# An antibody Fv against a plasmid stabilization protein

The surface this antibody covers is a patch of β-strands edged by loops and short stretches of helix, where hydrophobic side chains lie among arginines. It belongs to a plasmid stabilization protein from Pseudomonadota. All structures and outcomes here are computed predictions, untested by experiment.

Target sequence: MPHLTFAVSAQRDLDRLRRFLLEKNPLAAKRATQAIKMHTSALTTAPEMGRPSDTIAGVRELLVPFGDAGYIVRYGYNERRDEVFILRVWHQKETGY

Starting design: VH: QVQLVQSGAEVKKPGSSVKVSCKASGGNIEYFVISWVRQAPGQGLEWMGWIVDNHRIKNYAQKFQGRVIITADESSNTAYMELNSLKSEDTAVYYCAKALYDYSEDYIEGLGTELGIWGQGTMVTVSS VL: DIVLTQTPLSLPVSLGDQASISCRSSQSIDDGYRDDELHWYLQKPGQSPKLLIYKTSNRASGVPDRFSGSGSGTDFTLKISRVEAEDLGVYFCSQIDIHERITFGAGTKLELK

Here is the predicted structure of the unmutated complex.
């Protein structure tokens, strides 16, 4: 079963996203965190379920539906070590997506 | 202490290709994040792409997508940047640079990179 | 794509002056994390660039404490409290975007009056 690792960058992204939601709706913050956790945990059984990045070779992007939009999880899968590593997490309404 | 030593200057004709090497010492290049940055005469810095060889991750600037190939060879501890279909506006000094943080099997800082160590630069002149 | 706008493009100084260089990012990111991805480089004449400040305010190894960086959101500043001859050259800011691409500002030339 693949090991799931969160890069420092992804941990910072999650903390940012959680703080943003806590200011507006604490229940949404909890539900968003749970949705992201559930979808990233699925990568331990289906590491190739995200679509390959159009720009970054060796990286995939997973859509996490939530409310009217969702979150994008950028991750890689090292087949040789059977390792999933989460690199970035952002909301679809953030720039550059 | 990590050092990056680049191959020597090159003069090329339009339409040809150039391959610049960047040899690392004081560390294992497969764990480095290596970027390539160029600077045309009298102009600023332009990022071309980066590689993390150990994780088989590469990224290219959109401007160079399709013309640039960035690779690394662990056995020679050397990174390479190949630029194809050269034009006169490709005349520049080409730098390799290493991010401050290494990738490892157990630690990943992320893909944001502060370029801590730079090679000496390689002048590539494209003229008829 | 991020555009980094540096001002001024040329900054004439006398030795001993204070100097201040601005870098403004076109991407308004209210997340604190990407603010930490703003870096400063100094390129002296005939040399490779050198990392000066990383993640907004951290001095790279060997950088004197007369250099300081600050900023958040879209606005970032590099300050030199007392300019010395070895500080002359071109200063570049850089930032990484959400697509993991590095962008540089156009540069600010610090030069003697």
């Amino acid at each position: 079963m693949p090991h799931l690792t969160f890069a420092v960058s992804a941990q910072r992204d999650l903390d940012r996203l959680r703080r943003f939601l806590l200011e507006k709706n604490p229940l949404a913050a909890k539900r968003a965190t749970q949705a992201i956790k559930m979808h990233t945990s699925a990568l331990t059984t289906a590491p190739e379920m995200g679509r390959p990045s159009d720009t970054i070779a060796g990286v995939r992007e997973l859509l996490v539906p939530f409310g009217d939009a969702g979150y994008i999880v950028r991750y890689g899968y090292n087949e040789r070590r059977d390792e999933v590593f989460i690199l970035r997490v952002w909301h679809q309404k953030e720039t550059g997506y | 202490q990590v050092q990056l030593v680049q191959s020597g200057a090159e003069v090329k004709k339009p339409g040809s290709s150039v391959k610049v090497s960047c040899k690392a010492s004081g560390g294992n290049i497969e764990y480095f994040v290596i970027s390539w940055v160029r600077q045309a005469p009298g102009q600023g810095l332009e990022w071309m792409g980066w590689i993390v060889d150990n994780h088989r991750i590469k990224n290219y600037a959109q401007k160079f997508q399709g013309r640039v190939i960035i690779t690394a060879d662990e056995s020679s501890n050397t990174a390479y940047m190949e630029l194809n279909s050269l034009k006169s506006e490709d005349t520049a000094v080409y730098y390799c640079a290493k991010a401050l943080y290494d990738y490892s099997e157990d630690y990943i800082e992320g893909l944001g990179t502060e370029l801590g160590i730079w090679g000496q630069g390689t002048m590539v002149t494209v003229s008829s | 794509d991020i555009v980094l706008t540096q001002t001024p493009l040329s900054l004439p100084v006398s030795l001993g002056d204070q100097a201040s260089i601005s870098c403004r990012s076109s991407q308004s990111i209210d997340d604190g994390y990407r603010d930490d991805e703003l870096h400063w480089y100094l390129q002296k004449p005939g040399q490779s660039p050198k990392l000066l400040i990383y993640k907004t305010s951290n001095r790279a190894s060997g950088v004197p404490d007369r250099f300081s960086g600050s900023g958040s959101g879209t606005d970032f500043t590099l300050k030199i409290s007392r300019v010395e001859a070895e500080d002359l050259g071109v200063y570049f800011c850089s930032q990484i975007d959400i697509h993991e691409r590095i962008t540089f500002g156009a540069g600010t030339k610090l030069e003697l009056k």

Numbering runs sequentially along each chain, not by an antibody scheme. At the start, heavy-chain CDR-H2 and CDR-H3 converge on target F85, while light-chain CDR-L3 meets target R74, R88 and W90. Each mutant is made from, and compared with, the template, meaning the best design so far.

## Light-chain Y33→P, R34→L and E37→R

The predicted effect of these CDR-L1 edits is positive, and the mutant becomes the template. Light-chain Y33 lay against target R88. Proline instead nestles against target W90, E94 and T95, and its backbone hydrogen-bonds to R88. Leucine at 34 removes a positive charge near R88, although the new R37 brings one back. Proline's fit against the tryptophan may explain the gain, but it is not tested alone.

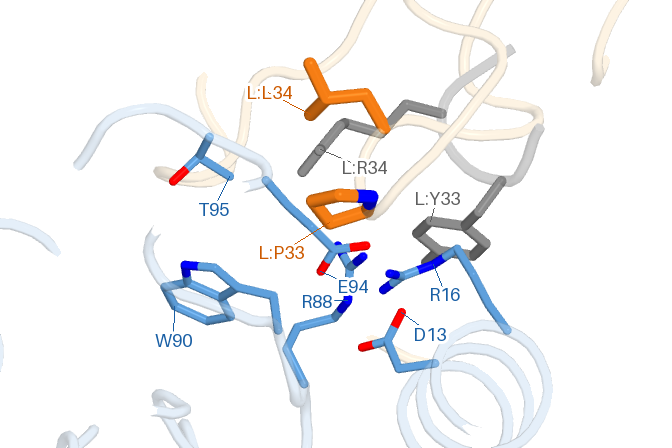
Light-chain Y33→P and R34→L near target R88, W90, E94 and T95, with the old binder laid onto the new pose (old side chains gray, new ones orange, target blue). Throughout, dashed lines are the polar contacts of just the one model drawn; the text goes by what most predictions agree on, which may be fewer bonds.

## Heavy-chain I108→P; light-chain L34→I and I98→V

This mutant is predicted to bind far more weakly, and it cannot be placed reliably on the target. In the template, heavy-chain I108 in CDR-H3 touches target A7 and F85 and forms a backbone hydrogen bond with V8. Proline has no amide hydrogen and restricts the backbone, so it is a likelier culprit than the conservative light-chain edits.

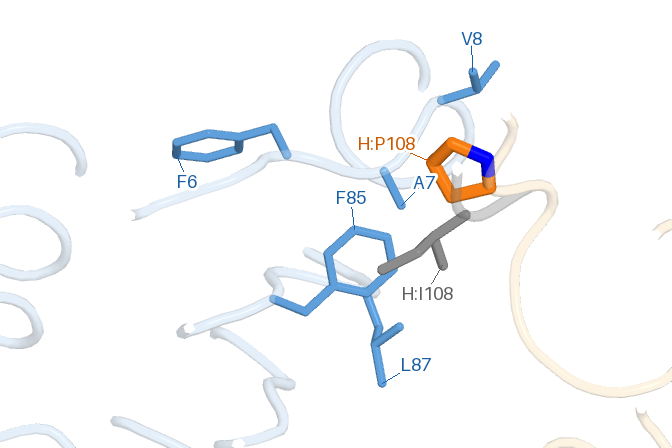
Heavy-chain I108→P beside target A7, V8 and F85.

## Heavy-chain H55→Y, I57→L and G112→E; light-chain H99→N

Tighter binding is predicted, and all four edits carry forward. In CDR-H2, Y55 keeps the histidine's contact with target F85 and reaches N78, while L57 stays on F85 and trades V59 for G58. Heavy-chain E112 forms a salt bridge with target R12, where glycine had no lasting contact. Light-chain N99 turns a glancing approach into contact with target T55 and a hydrogen bond to R74. Any of these could contribute.

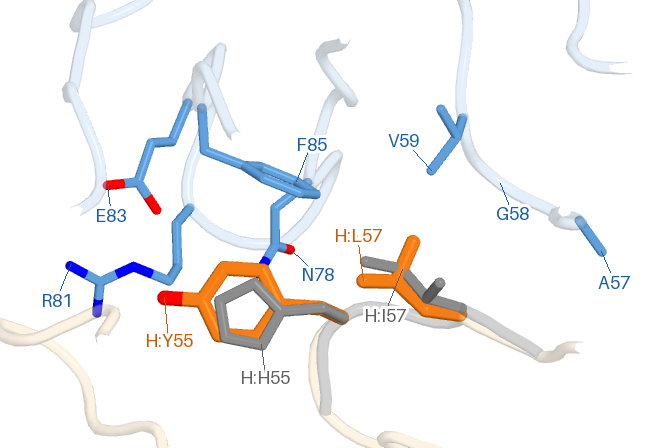
Heavy-chain H55→Y and I57→L near target G58, N78 and F85.

## Heavy-chain L57→S and E109→N; light-chain R37→Y and N99→D

The predicted effect is strongly negative, so the template stays. Heavy-chain S57 hydrogen-bonds to the backbone of target A57 but leaves F85. Heavy-chain N109 gives up the glutamate's salt bridge to target R12 and its backbone bond to S9. Light-chain Y37 and D99 hydrogen-bond to target R12 and T55 respectively, but apparently cannot make up for the losses.

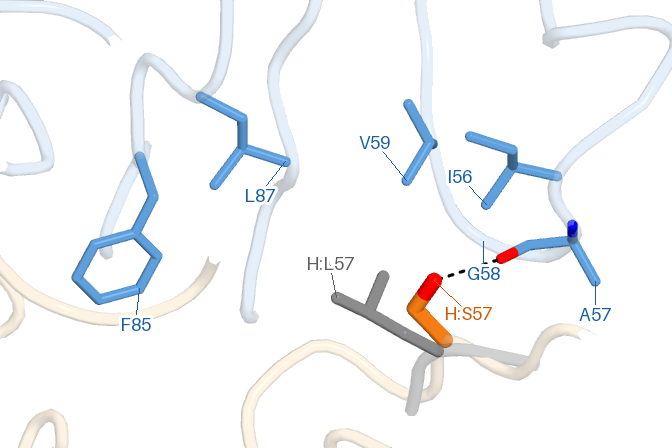
Heavy-chain L57→S near target A57, G58 and F85.

## Heavy-chain Y107→P; light-chain R37→F, I98→F and E100→L

Predicted binding is much weaker, with no dependable arrangement of the complex. In the template, light-chain E100 forms salt bridges with target R74 and R88, which leucine cannot do. Light-chain I98 sits against target W90, where phenylalanine may be too bulky, and proline may distort CDR-H3 beside target V8. The edits are dropped.

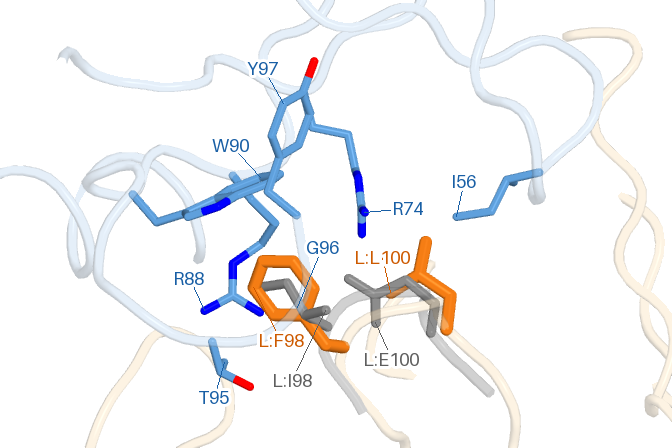
Light-chain I98→F and E100→L among target R74, R88 and W90.

## Heavy-chain G110→L; light-chain L34→V and E100→F

These edits have a large negative predicted effect and are discarded. Light-chain F100 touches target S9, I56, L87 and R88, but the glutamate's salt bridges are gone. Heavy-chain L110 and light-chain V34 find no stable partner, and heavy-chain I108 loses its backbone bond to target V8. An aromatic ring seems a poor substitute for a charge beside these arginines.

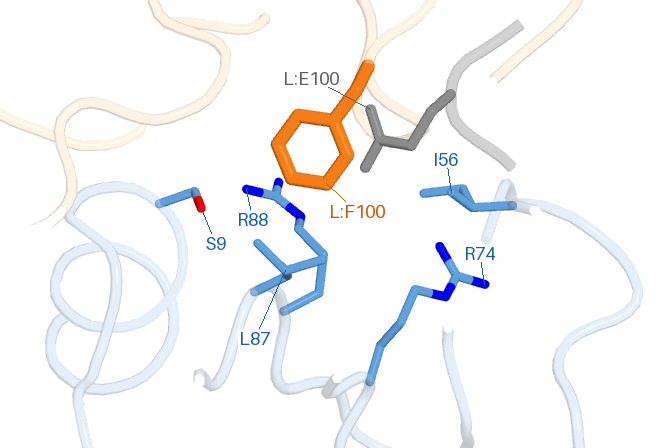
Light-chain E100→F among target I56, R74, L87 and R88.

## Heavy-chain E30→L and R56→G; light-chain R37→L

The mutant is predicted to bind more weakly and is set aside. Heavy-chain E30 and R56 only skimmed the target near R80, and their replacements also make little contact. Light-chain L37 removes a like charge near target R88, which might be expected to help. The contacts do not explain this result.

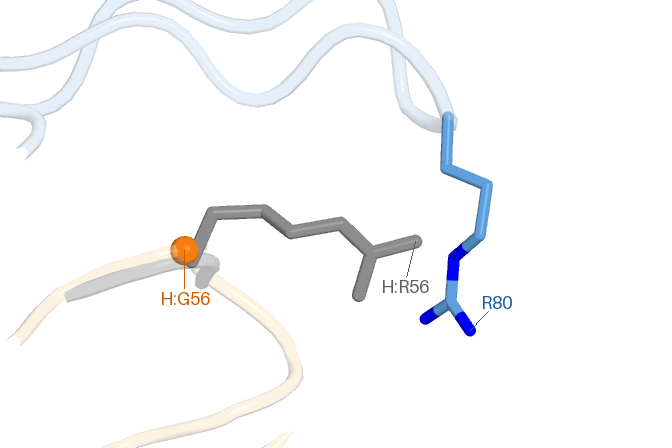
Heavy-chain R56→G near target R80.

## Heavy-chain Y101→G, Y107→V and T113→L; light-chain I96→V

Here the predicted effect is positive, giving a new template. Only heavy-chain Y107 had a persistent contact, with target V8, and valine just grazes that residue. Heavy-chain N59 gains contact with target I56, while heavy-chain E109 loses its hold on V8, S9 and R12. These changes do not account for the gain, which may come from the shape of the loops.

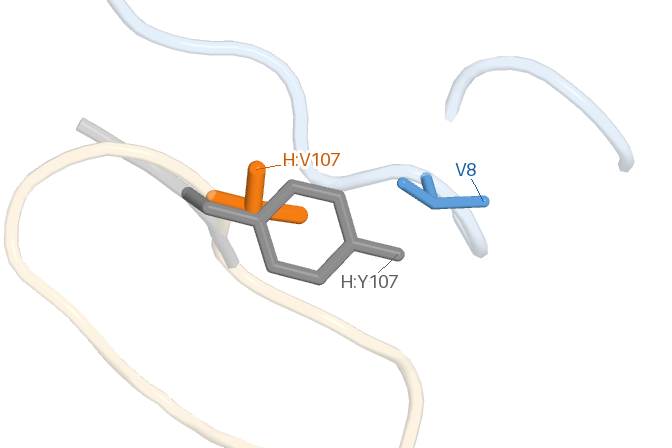
Heavy-chain Y107→V beside target V8.

## Heavy-chain S104→T

Predicted binding is essentially unchanged, and the template keeps serine. Neither side chain at this CDR-H3 position holds a contact with the target, so the added methyl group probably matters little. Light-chain P33 and L34 pick up target Y97 without evident benefit.

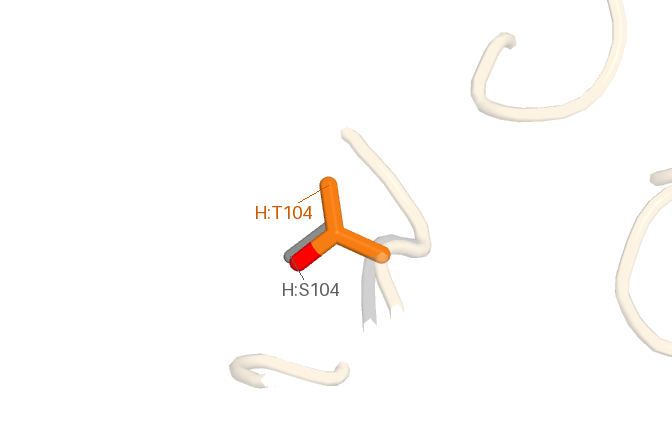
Heavy-chain S104→T, with no target residue close enough to draw.

## Heavy-chain R56→Y, I108→Y and G110→R; light-chain G32→K

The predicted effect is sharply negative, and the binder's position becomes uncertain. Tyrosine may not fit where heavy-chain I108 meets target T5, A7 and F85. Both glycines lay close to the target, heavy-chain G110 by S9 and light-chain G32 by R16, so long positive side chains could bring crowding and repulsion. None of the edits is kept.

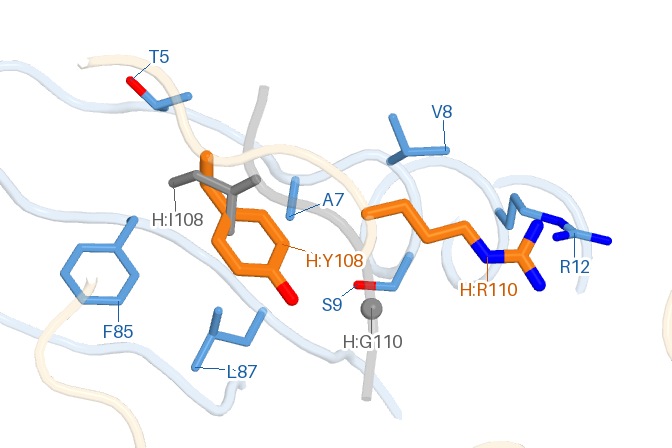
Heavy-chain I108→Y and G110→R near target A7, S9, R12 and F85.

## Heavy-chain L57→Q, E105→L and I108→T

This combination is predicted to bind much more weakly and is rejected. Heavy-chain Q57 loses target F85, as serine did earlier. T108 still touches target A7 and F85 but lacks the backbone bond to V8, and L105 shifts from target R81 to E83. Making the side chains around F85 more polar plausibly weakens that hydrophobic cluster.

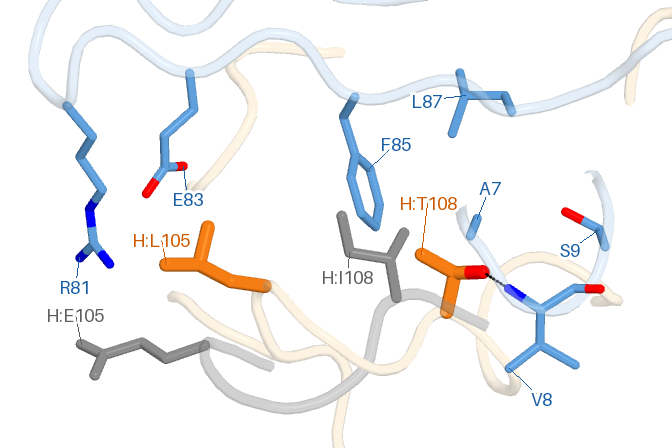
Heavy-chain I108→T and E105→L near target A7, R81, E83 and F85.

## Heavy-chain Y103→Q; light-chain G32→L, R37→L and I98→P

Far weaker binding is predicted, with no trustworthy placement, so the template stands. Glutamine removes the heavy-chain ring that rested on target L87. Proline may bend CDR-L3 where light-chain I98 hydrogen-bonds through its backbone to target R74 and touches W90. Which edit matters most is unknown.

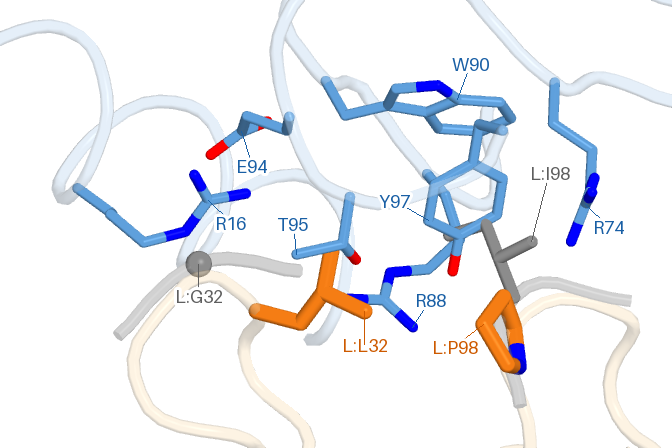
Light-chain I98→P and G32→L near target R16, R74 and W90.

## Heavy-chain Y103→F

On its own, this edit has a positive predicted effect, and it joins the template. Both rings rest on target L87, so dropping the hydroxyl probably suits a nonpolar setting. Elsewhere, heavy-chain Y55 gains contact with target E83, and heavy-chain E109 recovers its backbone bond to S9.

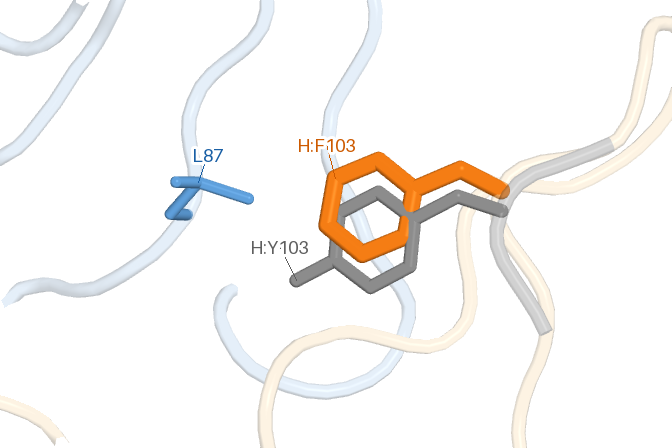
Heavy-chain Y103→F beside target L87.

## Heavy-chain I108→V; light-chain R37→Y, I98→S and N99→R

The mutant is predicted to bind more weakly and is not retained. Heavy-chain V108 preserves the backbone bond to target V8 but no longer reaches F85. Light-chain S98 likewise keeps its bond to target R74 but loses W90. Light-chain R99 only brushes target T55, and light-chain E100 loses its salt bridge to R88. Backbone bonds alone appear not to replace side-chain contact.

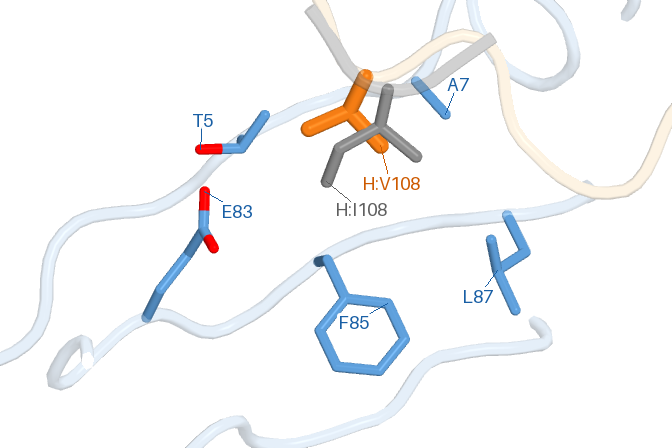
Heavy-chain I108→V near target T5, A7 and F85.

## Heavy-chain W50→H, K58→R, E105→F and G110→K

A large negative effect is predicted, no convincing complex emerges, and the edits are dropped. Histidine offers less nonpolar surface than heavy-chain W50 did to target I56. Phenylalanine removes an acid beside target R81, and lysine adds bulk and positive charge near S9. Heavy-chain K58 bonded to target A57 through its backbone, which arginine could in principle also do.

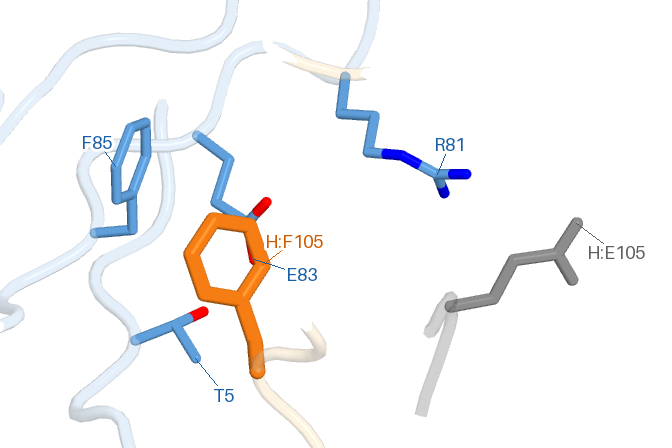
Heavy-chain E105→F near target R81, E83 and F85, with the mutant laid onto the earlier design's pose.

## Heavy-chain E30→P and E112→Q; light-chain L34→T and E100→K

The predicted effect is heavily negative, leaving the template in place. Heavy-chain E30 and E112 formed salt bridges with target R80 and R12 respectively, and their replacements lose touch. Light-chain K100 still meets target I56, but swaps the salt bridges to R74 and R88 for a like charge near R88. Lost charge pairing is the likely cause.

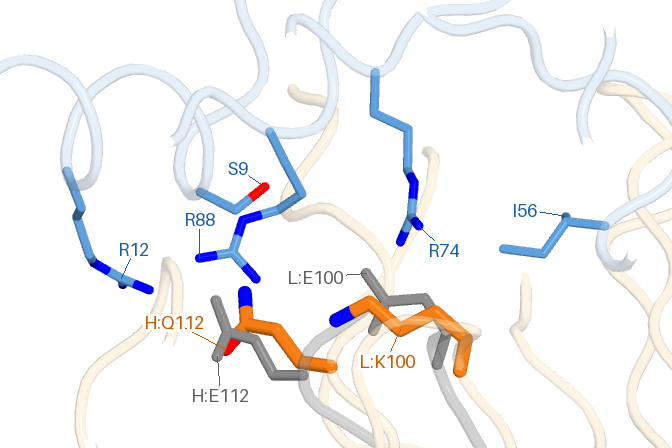
Light-chain E100→K and heavy-chain E112→Q near target R12, R74 and R88.

## The final design and what the target favors

The best design is the template that received heavy-chain Y103→F. It is predicted to bind far more tightly than the starting design, and its interface is modelled with confidence.

Final design: VH: QVQLVQSGAEVKKPGSSVKVSCKASGGNIEYFVISWVRQAPGQGLEWMGWIVDNYRLKNYAQKFQGRVIITADESSNTAYMELNSLKSEDTAVYYCAKALGDFSEDVIEGLELELGIWGQGTMVTVSS VL: DIVLTQTPLSLPVSLGDQASISCRSSQSIDDGPLDDRLHWYLQKPGQSPKLLIYKTSNRASGVPDRFSGSGSGTDFTLKISRVEAEDLGVYFCSQVDINERITFGAGTKLELK

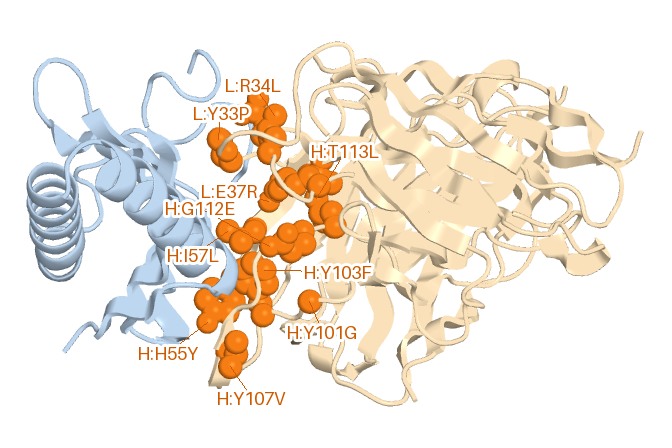
The final complex, with the target pale blue, the binder pale orange and side chains that differ from the start as orange spheres.

The predictions favor hydrophobic contact at the center of the site. Heavy-chain Y55, L57 and I108 surround target F85, heavy-chain F103 covers L87, heavy-chain W50 meets I56, and light-chain P33 and I98 lie against W90. Only the preference for phenylalanine over tyrosine at 103 is isolated by a single edit; the rest is inferred from combinations.

They also favor acids facing the target's arginines: light-chain E100 at R74 and R88, heavy-chain E112 at R12, and heavy-chain E30 at R80. Backbone hydrogen bonds from heavy-chain K58, I108 and E109 to target A57, V8 and S9, and from light-chain P33 and I98 to R88 and R74, help position the loops.

The predictions argue against removing those acids, putting polar side chains at heavy-chain 57, replacing the isoleucines at heavy-chain 108 and light-chain 98, or adding bulk at heavy-chain G110 and light-chain G32. Charge alone is an incomplete guide, however: light-chain R37 sits near target R88, yet every mutant that replaces it is predicted to bind more weakly.